The target is a tail assembly chaperone from an unclassified tailed phage of the class Caudoviricetes, and the sequence used here may be just one domain of it. Its binding site is a mostly helical surface, with nonpolar side chains bordered by charged and polar ones. The binder is an 81-residue minibinder that meets this surface mainly through its third helix, with help from its second.

Target sequence: MTKDIKKLTLDELKKQDERLDKQFDAYISIGDDVYEVKIDEVFRTSKQGKVLDDMIAFFQEGGKRLELLELATPYTSLLLIKHFTDLEIPDDFDDAIAHLQSLIDLGVFEAILNELPEKEVVKTYDKLRDVLNEMTNRFEIAQAEADLVAEQLENEVVKKMFVDGEIETDKQE

Starting binder: DEELSEEIIAKITRFSEAVEEGEGDTPEEFARELVALIIFVEEFIKEVPDDRTREIILKVIELVVKVGKPYFLSVRKEFRQ

Predicted complex (target, then binder):
């Protein structure tokens, strides 16, 4: 059975966009209690962007607080939980860190990570790596251009010293 | 200063290459070694020019992402076993 070729109307675009909101249920046990967590079936590119934004904010804050940096790797996984599940993760860093510790101590952190769709998580890490690599490459190009400009300015300053020194000592105006 | 900036970037780059090769170290070992590298970066970042600071932070974040993927996969394997 072949698929029909369709025109991408605004209605069809909206229909396809709404499919990105599909979630599935995962069930997490703490002792005898069972809890439901809803997990995105597909990880939206826009939410992947929010993960990146939160990572940048984390490292900007981490420069002030070394204890945060020790959590860099598990915090990245926490951001997946924050943006791709309905589990509430606080925006405040202290509250988020305390929440992370509770999730780990209760075994919930590992349990939720095990329920995440592996292919979407891998795609997310790969996308973040590619975006970060492009961003750093753009900074390296910009830095190389700035270094070249600075070198040219230093050369022009040296040339001006020779020219200005000759002109000023001659004073033939 | 620029020499310090280049030294920091070189350390990050060498670590990144080691992670990609994966030889000899587990994902958990790389995560611990990453913490040591990040602490080193934080100790010296104040002496780096502001425009290089953002580049270094982005490279550290890229490295955290690079280490994070195999770490995530390792956590899943341990849970299932």
């Amino acid at each position: 059975m072949t698929k029909d070729i369709k025109k991408l109307t605004l209605d069809e675009l909206k229909k396809q966009d709404e499919r990105l909101d599909k979630q599935f249920d995962a069930y997490i046990s703490i002792g005898d209690d069972v809890y439901e967590v809803k997990i995105d079936e597909v990880f939206r590119t826009s939410k992947q962007g929010k993960v990146l934004d939160d990572m940048i904010a984390f490292f900007q804050e981490g420069g002030k607080r070394l204890e945060l940096l020790e959590l860099a790797t598990p915090y990245t996984s926490l951001l997946l939980i924050k943006h791709f599940t309905d589990l509430e993760i606080p925006d405040d860093f202290d509250d988020a860190i305390a929440h992370l510790q509770s999730l780990i101590d209760l075994g919930v952190f590992e349990a939720i990570l095990n329920e995440l769709p592996e292919k979407e998580v891998v795609k997310t890490y790969d996308k973040l790596r590619d975006v970060l690599n492009e961003m750093t490459n753009r900074f390296e190009i910009a830095q190389a251009e700035a270094d070249l400009v600075a070198e040219q300015l230093e050369n022009e300053v040296v040339k001006k010293m020779f020219v200005d020194g000759e002109i000023e000592t001659d004073k033939q105006e | 200063d620029e020499e310090l900036s280049e030294e920091i970037i070189a350390k990050i780059t060498r670590f990144s290459e080691a992670v990609e090769e994966g030889e000899g170290d587990t994902p958990e070992e790389f995560a611990r070694e990453l913490v040591a590298l990040i602490i080193f970066v934080e100790e010296f970042i104040k002496e780096v020019p502001d425009d290089r600071t953002r580049e270094i932070i982005l490279k550290v974040i890229e490295l955290v992402v690079k280490v994070g993927k195999p770490y995530f996969l390792s956590v899943r394997k341990e849970f299932r076993q």

All structures and outcomes here are computed, with each effect coming from a comparison of predicted interfaces rather than from an experiment.

## Round 1: Val60→Leu

The Val60→Leu variant is built from the starting design, and toward the target it is predicted to be neither stronger nor weaker. Val60, on the binder's third helix, rests against the target's Phe59. Leucine is longer and just as nonpolar, yet it only grazes that ring, which suggests that this particular contact contributes little. Valine stays.

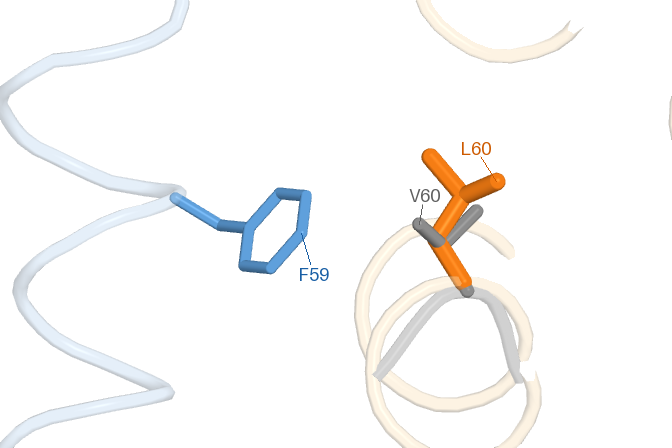
Val60→Leu beside the target's Phe59, with the old side chain in gray, the new one in orange and target residues in blue. Each close-up shows one of several predicted models, with close polar atoms joined by dashes; the text counts only contacts that most of the models share.

## Round 2: Arg76→Gly

Predicted affinity for the Arg76→Gly variant goes down. Arg76, near the end of the binder's third helix, hydrogen-bonds to the target's backbone at Leu113, Asn114 and Leu116, lies against Asn114 and forms a salt bridge with Glu118. With glycine, the binder cannot be placed reliably on the target. Removing the side chain forfeits those interactions, and glycine may also loosen the helix, so arginine is kept.

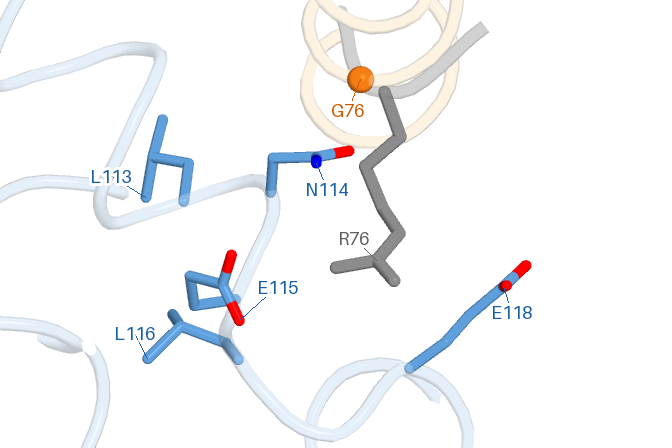
Arg76→Gly with the target's Leu113, Asn114, Leu116 and Glu118.

## Round 3: Lys69→Trp

Under Lys69→Trp, modelled binding to the target is much worse. The binder's Lys69, on the third helix, lies along the target's Tyr125 and pairs with Asp126, though it also sits near the like-charged Arg129. The variant has no dependable binding arrangement. Tryptophan cannot form the salt bridge, and its rigid rings probably fit poorly where a slender, flexible chain lay. The edit is dropped.

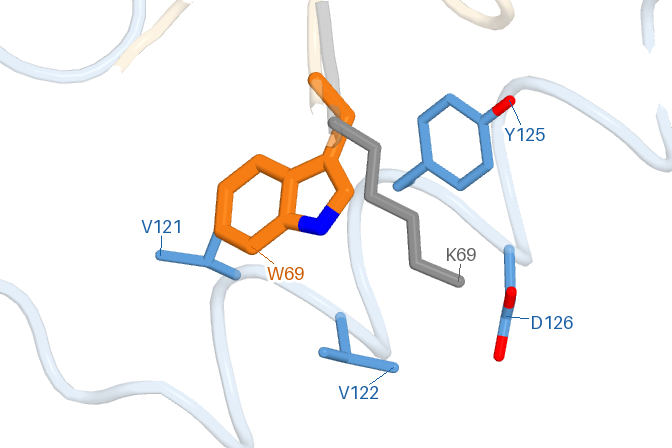
Lys69→Trp with the target's Val121, Val122, Tyr125 and Asp126.

## Round 4: Arg76→Asp

If Arg76→Asp is engineered into this binder, the target is expected to find it a far looser partner. Again the complex cannot be modelled with confidence. Aspartate is short and cannot donate arginine's hydrogen bonds to the target backbone. It also brings negative charge toward the target's Glu118, which may explain why it fares worse than glycine. Arg76 remains.

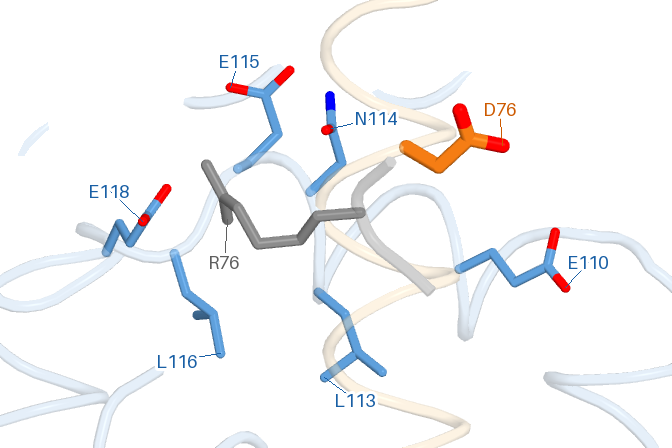
Arg76→Asp, laid onto the earlier design's pose, with the target's Glu110, Leu113, Asn114, Leu116 and Glu118.

## Round 5: Ile38→Gln

Taken alone, the Ile38→Gln variant may well bind far less tightly than the best design so far, according to the prediction. Ile38 projects from the binder's second helix onto the target's Phe59 and Leu69. With glutamine, the binder's placement becomes uncertain. A polar amide gives up its hydrogen bonds to water when buried, and these oily neighbours probably offer nothing in return. Isoleucine is retained.

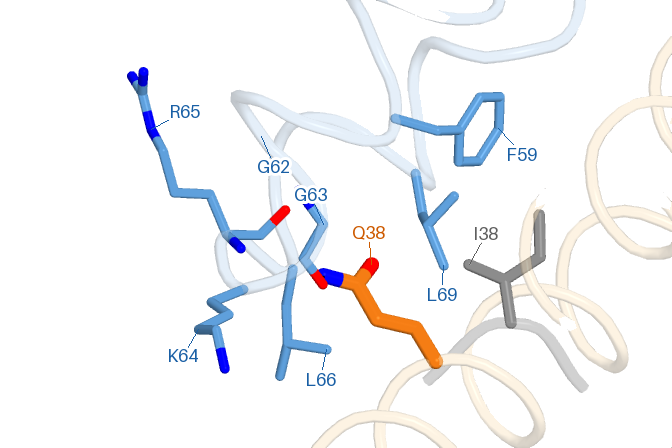
Ile38→Gln with nearby target residues, including Phe59, Leu66 and Leu69.

## Round 6: Val67→Thr

The binder with Val67→Thr is predicted to fall far short of the best design so far. Val67, on the third helix, only brushes the target's Thr73, and threonine has nearly the same shape, yet no trustworthy complex emerges. The contacts do not explain so large a loss. One possibility is that the new hydroxyl disturbs the binder's own packing. Valine stays.

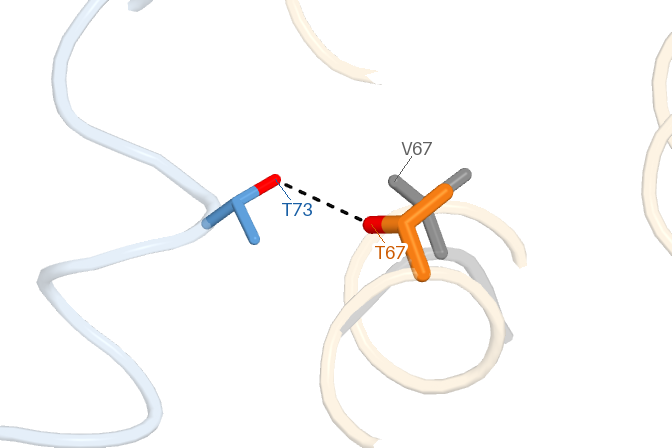
Val67→Thr next to the target's Thr73.

## Round 7: Lys59→Arg

Built from the best design so far, the Lys59→Arg variant is computed to bind about equally well. The binder's Lys59, early in the third helix, touches the target's Thr136 and Glu140 and forms a salt bridge with the latter. Arginine keeps the bridge and the Thr136 contact but no longer packs against Glu140.

Nearby, the binder's Arg52 gains a hydrogen bond to the target's Gln143, and its Glu55 is no longer close to the like charge of Glu140. These shifts bring no clear net gain. Either positive side chain seems to serve, and lysine is kept.

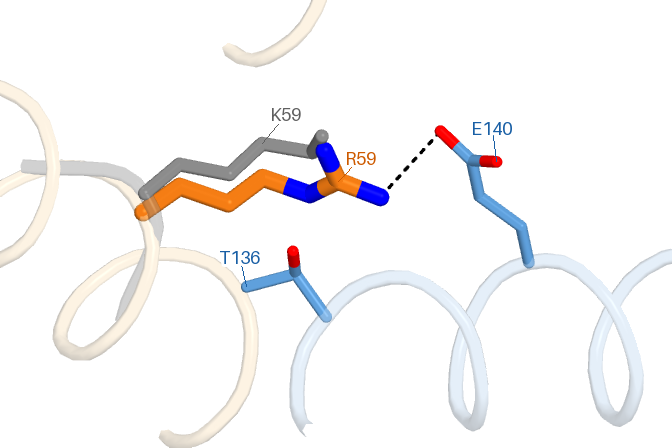
Lys59→Arg with the target's Thr136 and Glu140.

## Round 8: Arg76→Tyr

Predicted affinity for the Arg76→Tyr variant falls steeply, and its position on the target is left unresolved. Tyrosine is large and can donate a hydrogen bond, but it has no charge to offer the target's Glu118 and cannot reproduce arginine's spread of bonds to the backbone. Together with glycine and aspartate, it suggests that this spot depends on a long, positive hydrogen-bond donor. Arginine stays in place.

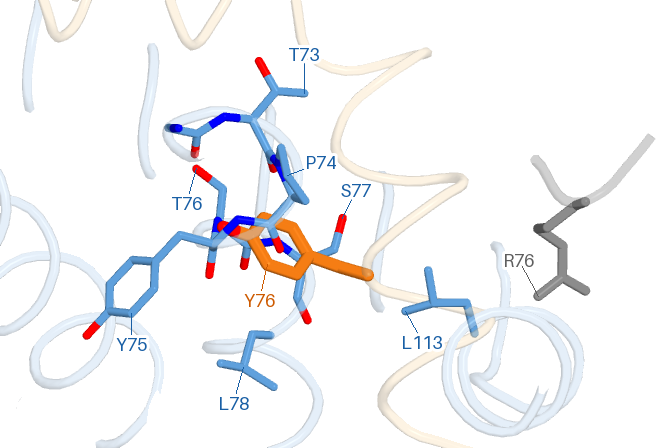
Arg76→Tyr, laid onto the earlier design's pose, with the target's Ala72 through Leu78 and Leu113.

## Round 9: Gly68→Phe

Under Gly68→Phe, predicted binding is much poorer. Gly68, on the binder's third helix, makes only glancing contact with the target's Thr73 and Tyr125. The phenylalanine variant yields no convincing complex. Light contact at a glycine need not mean spare room: the helix probably passes so close to the target here that a ring would force the two apart. Glycine is retained.

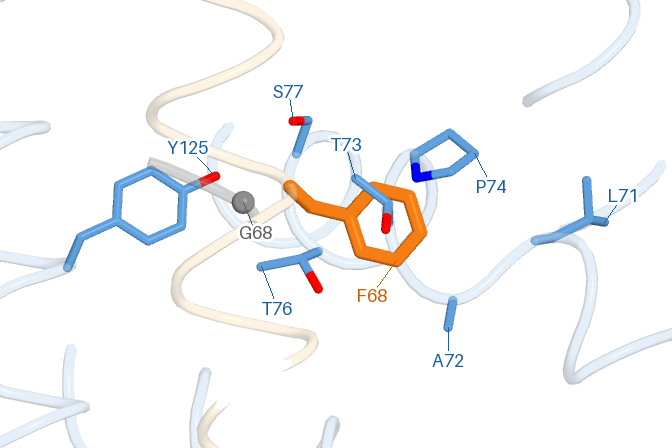
Gly68→Phe, laid onto the earlier design's pose, with target residues including Thr73, Thr76, Ser77 and Tyr125.

## Round 10: Val65→Phe

If Val65→Phe is introduced, the target is predicted to find the binder a tighter partner. Val65 sits midway along the binder's third helix, against the target's Met55, Tyr125, Leu128, Arg129 and Leu132. Phenylalanine gives up Arg129, keeps the others and reaches Val51 and Thr76 of the target. The ring appears to fill a largely nonpolar pocket that valine occupies only partly.

The binder's neighbouring residues adjust too: Leu58 now touches the target's Leu132 and Glu62 touches Arg129, while Val64 loses contact with Met55. This variant becomes the best design so far.

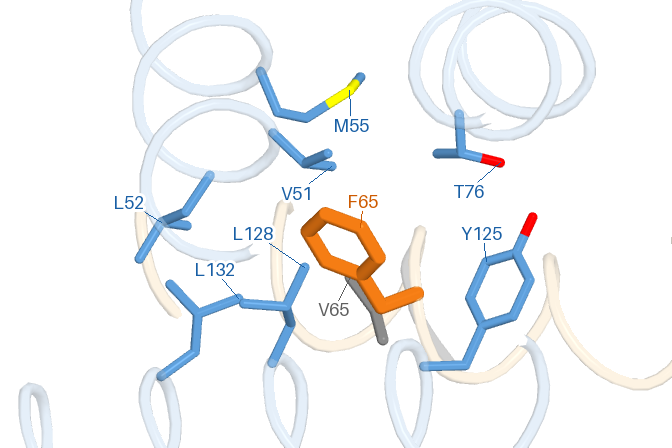
Val65→Phe among the target's Val51, Leu52, Met55, Thr76, Tyr125, Leu128 and Leu132.

## Round 11: Leu58→Lys

Added to the Phe65 design, Leu58→Lys may well make predicted binding far weaker. Leu58, about two turns earlier on the same binder helix, nestles against the target's Leu132, Met135, Thr136 and Phe139. With lysine, no reliable binding mode is found. The likely cost is burying a charge in a mostly hydrophobic patch, with no acidic residue among those contacts to balance it. The edit is discarded.

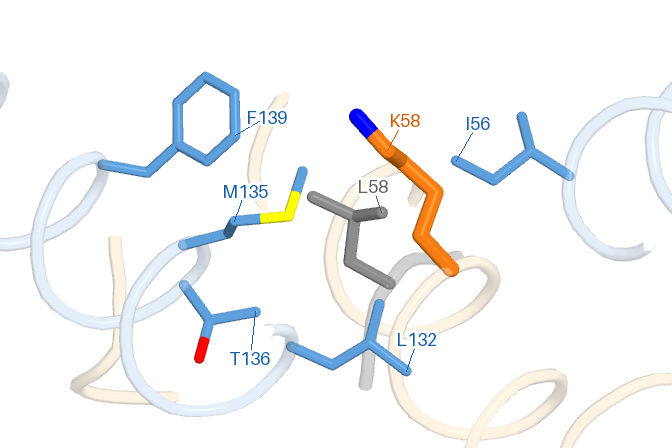
Leu58→Lys, laid onto the earlier design's pose, with the target's Ile56, Leu132, Met135, Thr136 and Phe139.

## Round 12: Leu58→Phe

The binder with Leu58→Phe is predicted to outbind the best design so far. Phenylalanine keeps leucine's contacts with the target's Leu132, Met135 and Phe139, and trades Thr136 for the more hydrophobic Ile56. Farther along, the binder's Lys69 now also packs against the target's Asp126. Set beside the lysine result, this suggests a patch that rejects charge but has room for a larger nonpolar group. Phe58 is carried forward with Phe65.

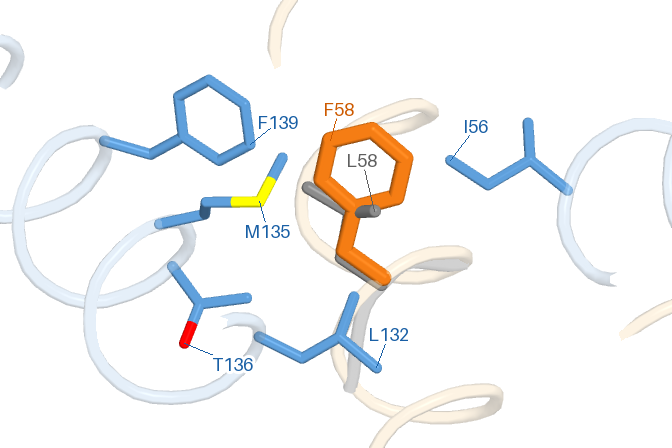
Leu58→Phe with the target's Ile56, Leu132, Met135, Thr136 and Phe139.

## Round 13: Ala31→Ser

The Ala31→Ser variant, built on the Phe58/Phe65 design, is modelled as no stronger and no weaker a binder. Ala31, on the binder's second helix, touches the target's Thr73. Serine keeps that contact and adds a hydrogen bond to it. Such a bond may merely replace those both hydroxyls would make with water, leaving little net benefit. Alanine stays.

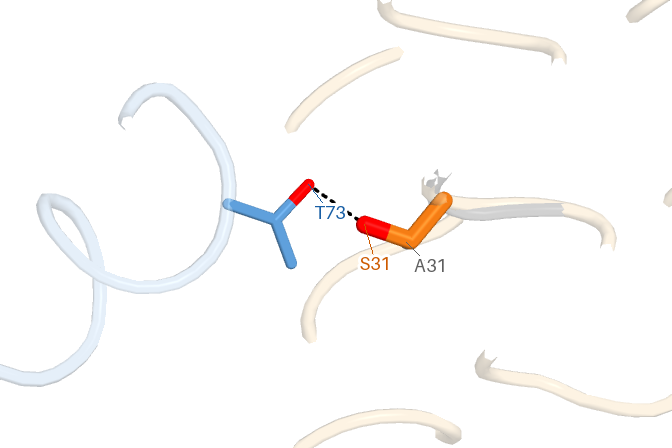
Ala31→Ser beside the target's Thr73.

## Round 14: Glu62→Asp

Predicted affinity for the Glu62→Asp variant drops. Glu62, on the binder's third helix, lies against the target's Arg129, Leu132 and Asn133 and hydrogen-bonds to Asn133. Aspartate, shorter by one carbon, forms a salt bridge with Arg129 but loses Asn133 altogether.

Elsewhere in the binder, Phe65 slips away from the target's Val51 and Lys69 stops packing against Asp126. Lys66 also replaces Lys69 as the positive charge near the target's Arg129. The new salt bridge apparently does not repay these losses, so glutamate is kept.

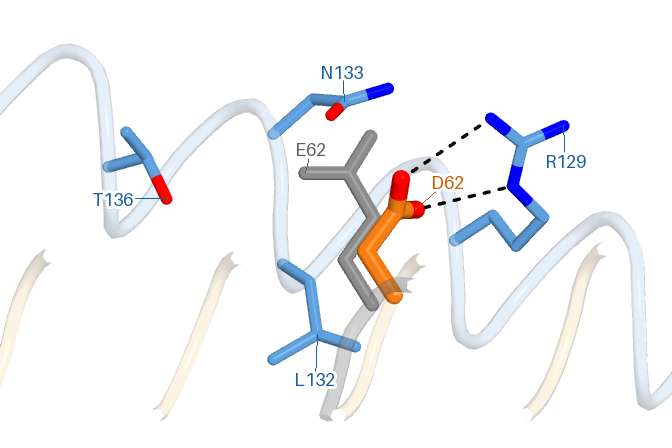
Glu62→Asp with the target's Arg129, Leu132, Asn133 and Thr136.

## Round 15: Lys66→His

Under Lys66→His, computed binding to the target is better. The binder's Lys66, next to Phe65, rests against the target's Arg129, although both are positive. Histidine, mostly neutral at physiological pH, keeps the contact and adds a hydrogen bond to that arginine.

The binder's Glu62 now forms a salt bridge with Arg129, and its Glu55 touches the target's Thr136. Lys69 of the binder loses its packing against Asp126 but keeps that salt bridge, and is no longer near the charge of Arg129. The gain plausibly comes from giving the target's arginine more compatible surroundings. The edit is kept.

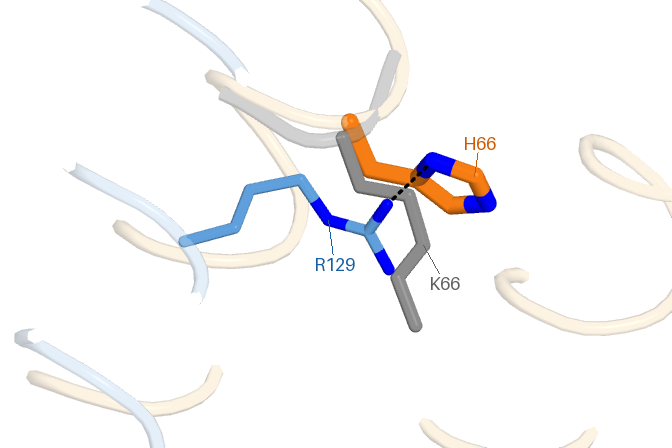
Lys66→His beside the target's Arg129.

## The resulting design

The best design overall carries Leu58→Phe/Val65→Phe/Lys66→His. It is predicted to bind far better than the starting design, and its interface is modelled with confidence.

Final binder: DEELSEEIIAKITRFSEAVEEGEGDTPEEFARELVALIIFVEEFIKEVPDDRTREIIFKVIELVFHVGKPYFLSVRKEFRQ

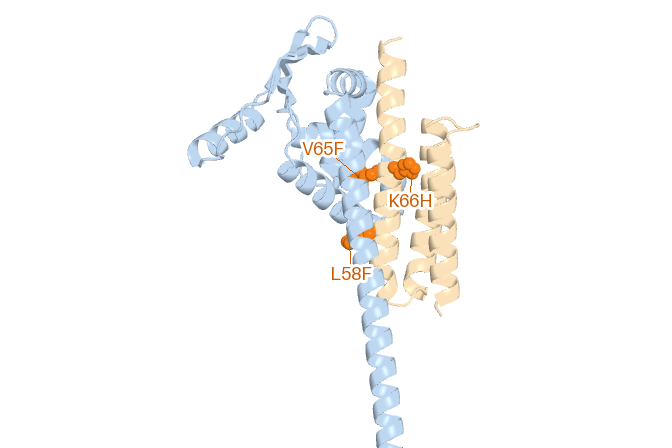
The whole final complex, with the target in pale blue, the binder in pale orange and the side chains that differ from the start as orange spheres.

## What this target wants from a binder

The predictions favor a hydrophobic core along the binder's third helix. Phenylalanine suits position 58, against the target's Ile56, Met135 and Phe139, and position 65, in the pocket around Met55, Tyr125 and Leu128. On the second helix, a nonpolar Ile38 covers the target's Phe59 and Leu69. The binder's Ile61 and Phe72 also make broad nonpolar contacts, though neither is varied here.

Around that core, the predictions favor well-matched polar partners. Binder position 76 needs arginine for the target's Glu118 and nearby backbone, and position 69 does best with lysine facing Asp126. The target's Arg129 is best served by glutamate at binder position 62 and histidine at 66. There is more freedom at binder positions 59 (lysine or arginine), 60 (valine or leucine) and 31 (alanine or serine).

The changes they disfavor in the binder are replacing Arg76, shortening Glu62, placing a bulky ring at 68 or 69, and introducing polarity or charge at 38, 58 or 67.